The binder covers a largely helical surface of a bacterial transcriptional regulator of the ArsR family. This surface is formed by a helix near the start of the target's chain and another near its end, with alanines and leucines lying beside a few polar and acidic side chains.

Target sequence: MSIEEMELGADQAVSLLKAMANRHRLIILCCLQGGELSVGELNQKIGLSQSALSQHLALLRRDQLVKTRKEAQTVYYSLRSAEVEAIIATLHNLYCAS

Starting design, a 73-residue minibinder: SLSERERILKALEIFAMGLIAIRKGKSKSEIRAAVSRFSRFLREHAKGKSKRIKRVAEHAIKQLKKVARRKMS

Computed backbone of the complex, before any changes:
């Protein structure tokens, strides 16, 4: 792994952690641990307005923390990658497993 | 405490860097080396620290191995 690749990897790691550093975005990511959810399903679990939830989801998608799958007229959100899944599982274990 | 919070954040940084190193690995040898290297960093960071810091490090090591196995399979 080159120095340039290590620097890019470190930038990606820092960006990933910074994008998670919001109370509502962390709650959304934790909700997605069990698999994909629609916006409606997320809204039922999270006490945010629909517009606020949509703004957080857009930020999470922009920052590559979540991905989407469209089925008919429903959009489903899920965790983007194994890296995101692993970090959220570790945070959940730290704060919720005890 | 701010000290414990800073140590948790450092552990998460080491962990995230390890995850990125595994993703960028081009061979099974490189992936195994990344797991070994970042597991060692996590253990050294947790040595002599609180139960919470040790738990974060141990869970992160398990996750590094899990992600590596998925990539190498």
């Amino acid at each position: 792994m080159s120095i340039e690749e290590m620097e890019l990897g470190a930038d990606q790691a820092v960006s990933l952690l910074k994008a998670m550093a919001n109370r509502h975005r962390l709650i959304i990511l934790c909700c997605l641990q069990g698999g994909e959810l629609s916006v409606g399903e997320l809204n039922q679990k999270i006490g945010l307005s629909q517009s606020a939830l949509s703004q957080h989801l857009a930020l999470l998608r922009r920052d590559q923390l979540v991905k989407t799958r469209k089925e008919a007229q429903t959009v489903y959100y899920s965790l983007r990658s194994a890296e995101v899944e692993a970090i959220i599982a570790t945070l959940h274990n730290l704060y919720c497993a005890s | 405490s701010l000290s414990e919070r800073e140590r948790i954040l450092k552990a998460l940084e080491i962990f995230a860097m390890g995850l990125i190193a595994i993703r960028k690995g081009k061979s099974k040898s490189e992936i195994r080396a990344a797991v070994s290297r970042f597991s060692r960093f996590l253990r050294e960071h947790a040595k002599g620290k609180s139960k919470r810091i040790k738990r974060v490090a141990e869970h992160a090591i398990k996750q590094l191995k899990k992600v590596a196995r998925r990539k190498m399979s």

All structures and outcomes here come from prediction, and none has been checked by experiment. Each trial edits the binder and is compared with the baseline, the best design so far, which is initially the starting design.

## Trial 1: positions 26 and 60

Problem: What follows from K to R at position 26 with A to D at position 60?

Solution: Computed binding goes down. The binder's K26 sits in a loop without steady target contact, while A60, on helix 3, grazes target T90. The variant has no reliable pose. A charge at the edge of the packing may be costly, but the edits are not separated.

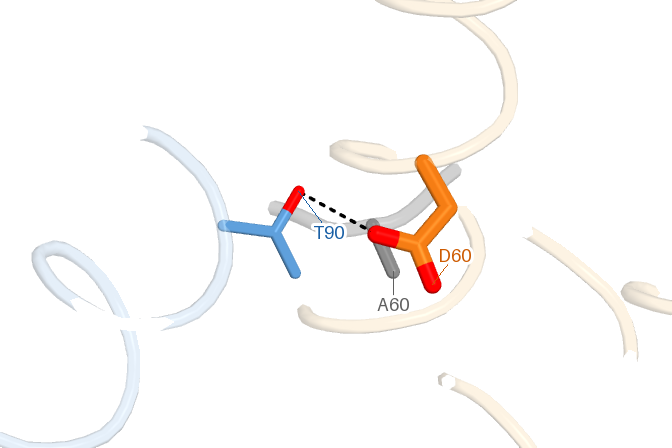
A to D at position 60 near target T90, with the old side chain gray, the new one orange and the target's residues blue. Here and below, any dashes link polar atoms that lie close in one sampled model; the text follows the consensus of the predictions, so the two can differ.

## Trial 2: position 59

Problem: How does H to N at position 59 fare?

Solution: It underperforms in silico. On binder helix 3, H59 rests against target A89, T90 and N93 and hydrogen-bonds to T90. With asparagine, the binder's placement becomes uncertain. The smaller amide can still form hydrogen bonds, but probably cannot replace the ring's packing surface.

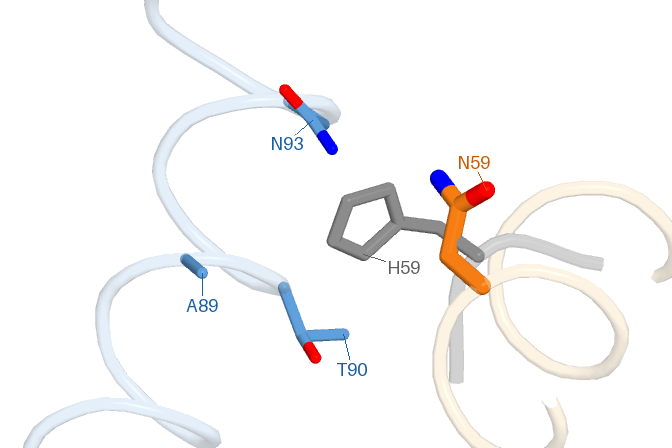
H to N at position 59, with target A89, T90 and N93.

## Trial 3: position 55

Problem: What does R to Q at position 55 do?

Solution: Computed binding stays about level, and the baseline stands. R55, on binder helix 3, hydrogen-bonds to the backbone of target L94, whereas glutamine makes no lasting contact. That bond appears dispensable.

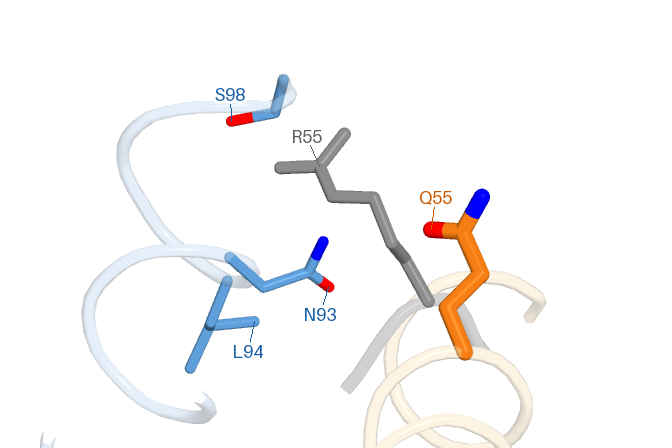
R to Q at position 55, with target N93, L94 and S98.

## Trial 4: positions 21 and 67

Problem: What comes of A to V at position 21 with V to A at position 67?

Solution: The pair underperforms in silico. The binder's A21, on helix 1, brushes target M1, and V67, on helix 3, leans on target A82. No dependable pose remains. Added bulk at 21 or lost nonpolar contact at 67 could be responsible.

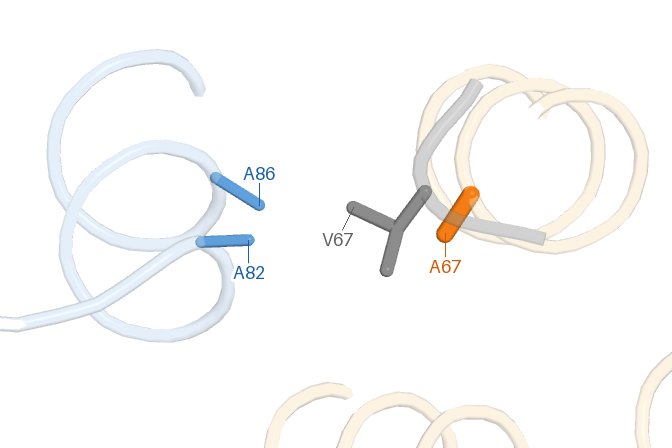
V to A at position 67, with target A82 and A86.

## Trial 5: position 13

Problem: How does the design respond to E to Q at position 13?

Solution: It performs much like the baseline in silico and is not kept. On binder helix 1, E13 only skims target L17, and glutamine just as lightly touches target A13, V14 and L17. The charge seems unimportant at this fringe.

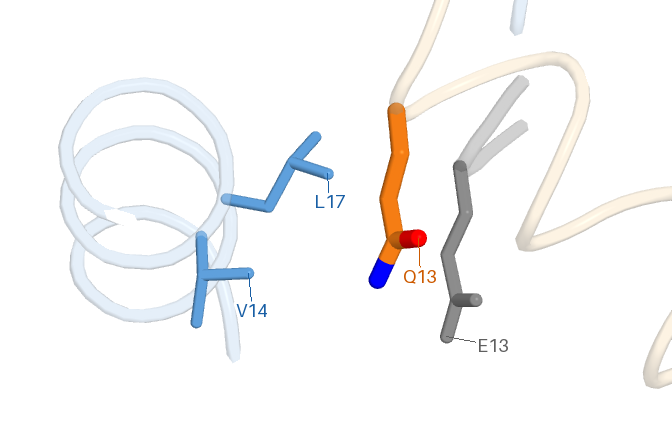
E to Q at position 13, with target V14 and L17.

## Trial 6: positions 23 and 59

Problem: What follows from R to K at position 23 with H to F at position 59?

Solution: Computed binding goes up, and both edits enter the baseline. On binder helix 1, K23 still lies against target E83 but loses arginine's salt bridge. F59 keeps histidine's packing on target A89, T90 and N93, without the hydrogen bond. A more hydrophobic ring plausibly suits the alanine and threonine methyl groups, though neither edit is tested alone.

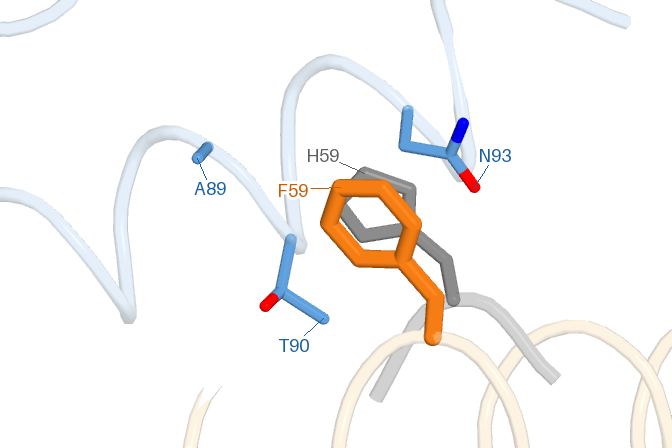
H to F at position 59, with target A89, T90 and N93.

## Trial 7: positions 15 and 21

Problem: How does F to W at position 15 fare alongside A to K at position 21?

Solution: Computed binding goes down sharply. On binder helix 1, F15 nestles against target A86, I87 and T90, and A21 in this baseline rests on target M1. The variant cannot be placed with confidence. Tryptophan may overfill a snug site, although the long, charged lysine could also interfere.

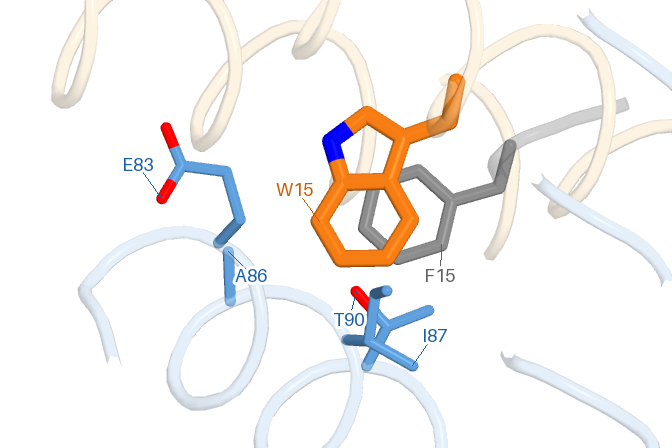
F to W at position 15, with target E83, A86, I87 and T90.

## Trial 8: position 19

Problem: What does L to M at position 19 do?

Solution: It underperforms in silico by a wide margin. L19, on binder helix 1, fits against target E83, A86 and I87, and methionine leaves the pose uncertain. Both side chains are hydrophobic and similar in size, so leucine's branched shape probably matters.

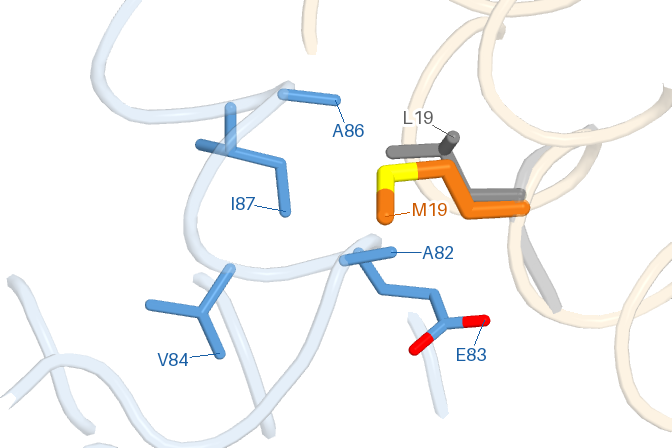
L to M at position 19, with the variant laid onto the earlier design's pose beside target E83, A86 and I87.

## Trial 9: positions 52 and 56

Problem: What comes of R to S at position 52 with V to Y at position 56?

Solution: Computed binding goes down steeply. Both original residues, on binder helix 3, contact target L94, and R52 also hydrogen-bonds to its backbone. No trustworthy pose emerges afterward. Serine may be too short to reach, or tyrosine's rigid ring too bulky to fit.

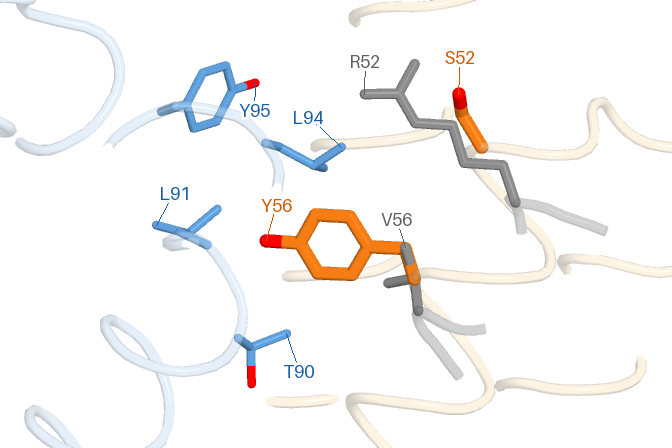
R to S at position 52 and V to Y at position 56, with target T90, L91, L94 and Y95.

## Trial 10: positions 41 and 55

Problem: How does the design respond to F to M at position 41 with R to W at position 55?

Solution: It underperforms heavily in silico. F41, on binder helix 2, only grazes target M6, and the binder's R55 has no steady contact in this baseline. The variant's placement is unreliable, and these sparse contacts do not explain so large a loss.

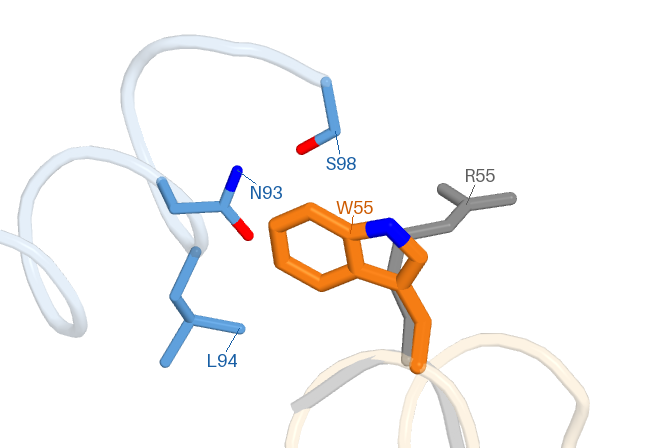
R to W at position 55, with the variant laid onto the earlier design's pose beside target N93, L94 and S98.

## Trial 11: positions 23 and 59

Problem: What follows from K to S at position 23 with F to N at position 59?

Solution: Computed binding goes down. The binder's K23 lies against target E83, and F59 covers target A89, T90 and N93. With both shortened, the pose is in doubt. Asparagine at 59 also lowers computed binding alone in trial 2, making the lost ring the likelier cause.

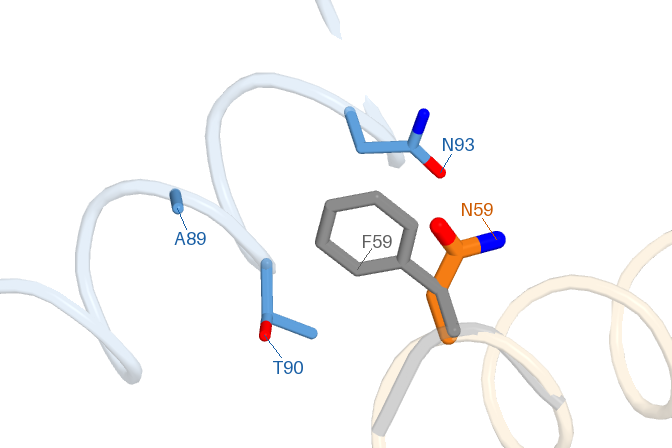
F to N at position 59, with the variant laid onto the earlier design's pose beside target A89, T90 and N93.

## Trial 12: position 56

Problem: How does V to M at position 56 fare?

Solution: It outperforms the baseline by a wide margin in silico and is carried forward. From binder helix 3, valine packs against target L94, while methionine reaches both L94 and T90. A longer, flexible, nonpolar side chain probably fills space that valine leaves open, without the rigid bulk of tyrosine.

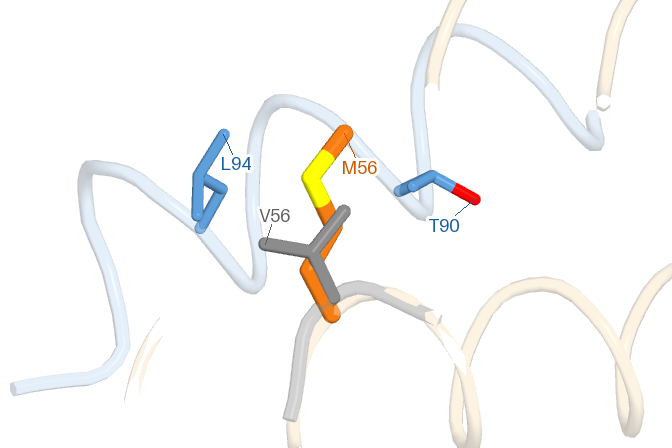
V to M at position 56, with target T90 and L94.

## Trial 13: positions 15 and 60

Problem: What comes of F to T at position 15 with A to V at position 60?

Solution: Computed binding goes down a long way. The binder's F15 covers target A86, I87 and T90, while A60 just brushes T90. The variant finds no convincing pose. Threonine probably leaves a gap and valine may crowd its neighbors, but their shares of the loss are unknown.

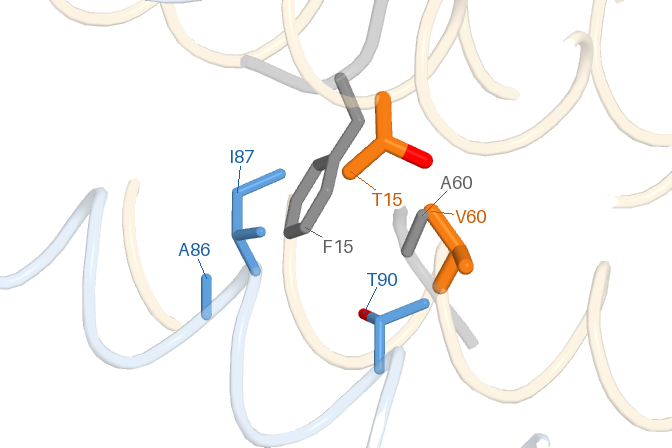
F to T at position 15 and A to V at position 60, with target A86, I87 and T90.

## Trial 14: positions 21 and 23

Problem: What does A to G at position 21 do together with K to A at position 23?

Solution: Computed binding is essentially unchanged, so the baseline stays. The binder's G21 gives up a faint touch on target M1, and A23 still sits against target E83. A positive charge at 23 therefore looks unnecessary, despite the acidic neighbor.

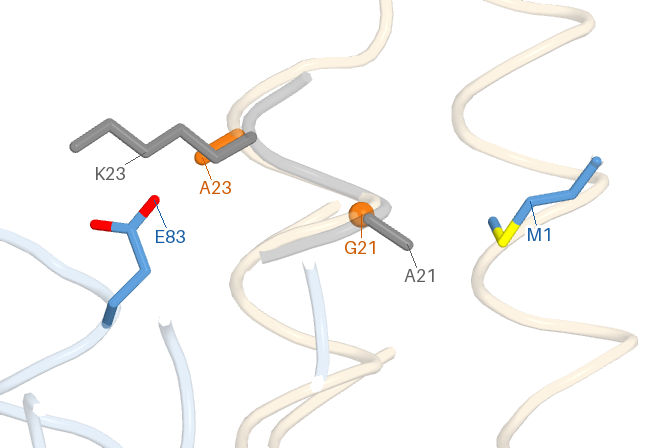
A to G at position 21 and K to A at position 23, with target M1 and E83.

## Trial 15: position 9

Problem: How does the design respond to L to Q at position 9?

Solution: It roughly matches the baseline in silico and is not adopted. L9, on binder helix 1, has no steady target contact, and glutamine only skims target L17. Elsewhere, the binder's R52 loses its hydrogen bond to the backbone of target L94, apparently at little cost.

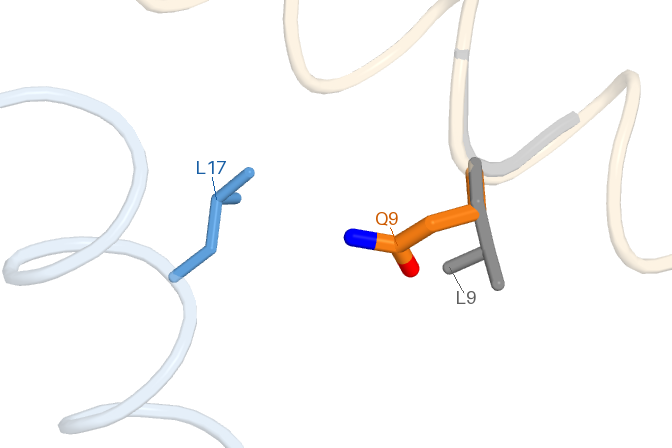
L to Q at position 9, with target L17.

## Trial 16: positions 19 and 56

Problem: What follows from L to V at position 19 with M to Q at position 56?

Solution: The pair underperforms badly in silico. The binder's V19 keeps target E83 but loses A86 and I87. Q56 still touches target L94 and hydrogen-bonds to its backbone, but loses T90.

The interface also shifts. Binder I8 gains target Y95, and binder A11 and L12 gain L94, while binder R52 leaves L94 and K24 loses its hydrogen bond to target Q12. The new contacts seem unable to repay the lost nonpolar packing, though neither edit can be singled out.

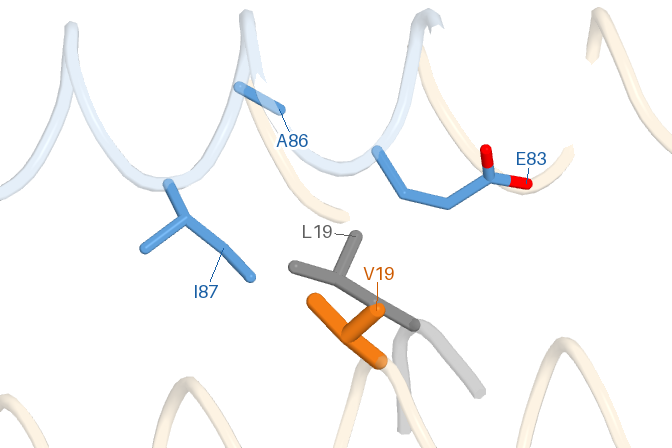
L to V at position 19, with target E83, A86 and I87.

## Trial 17: positions 24 and 37

Problem: How does K to N at position 24 fare alongside R to L at position 37?

Solution: Computed binding goes up, and both edits are kept. The binder's K24 hydrogen-bonds to target Q12, which asparagine merely brushes. On binder helix 2, R37 grazes target M1 and M6, while leucine makes no steady contact. These reduced contacts do not explain the gain.

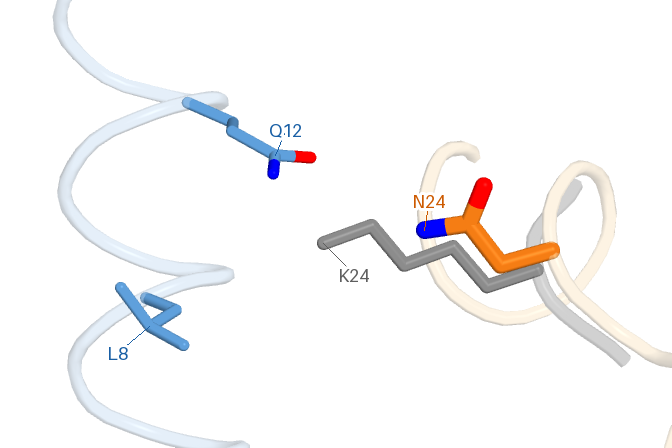
K to N at position 24, with target L8 and Q12.

## The resulting design

The best design overall comes from trial 17. It carries K23, N24, L37, M56 and F59, far outperforms the starting design in silico, and has a confidently predicted interface.

Final sequence: SLSERERILKALEIFAMGLIAIKNGKSKSEIRAAVSLFSRFLREHAKGKSKRIKRMAEFAIKQLKKVARRKMS

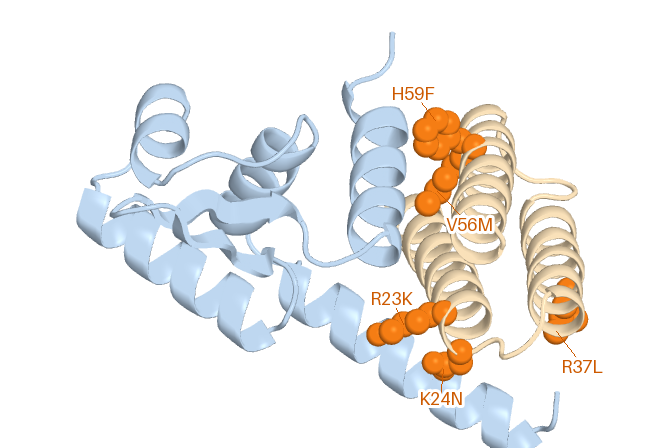
The whole final complex, with the target pale blue, the binder pale orange and the side chains that differ from the start as orange spheres.

## What this target wants

The predictions favor close nonpolar packing along the target helix spanning A82 to Y95. On binder helix 1, they favor F15 and the branched L19 over target A86 and I87. On helix 3, they favor the flexible M56 across target T90 and L94, and a ring at 59, phenylalanine in the best design, over target A89, T90 and N93.

Other contacts surround this center, though their individual worth is untested. Binder I8 and R52 meet target L94, L12 meets L91, Q63 meets A86, V67 meets A82, and R70 forms a salt bridge with E85. Binder A16, M17, I20, F38 and F41 cover the target's N-terminal region. The charges at binder positions 13, 23 and 55 appear optional.

The predictions argue against methionine at 19 and asparagine at 59. With less certainty, since these edits come in pairs, they also discourage resizing F15, shortening L19, enlarging A60, and placing tyrosine or glutamine at 56.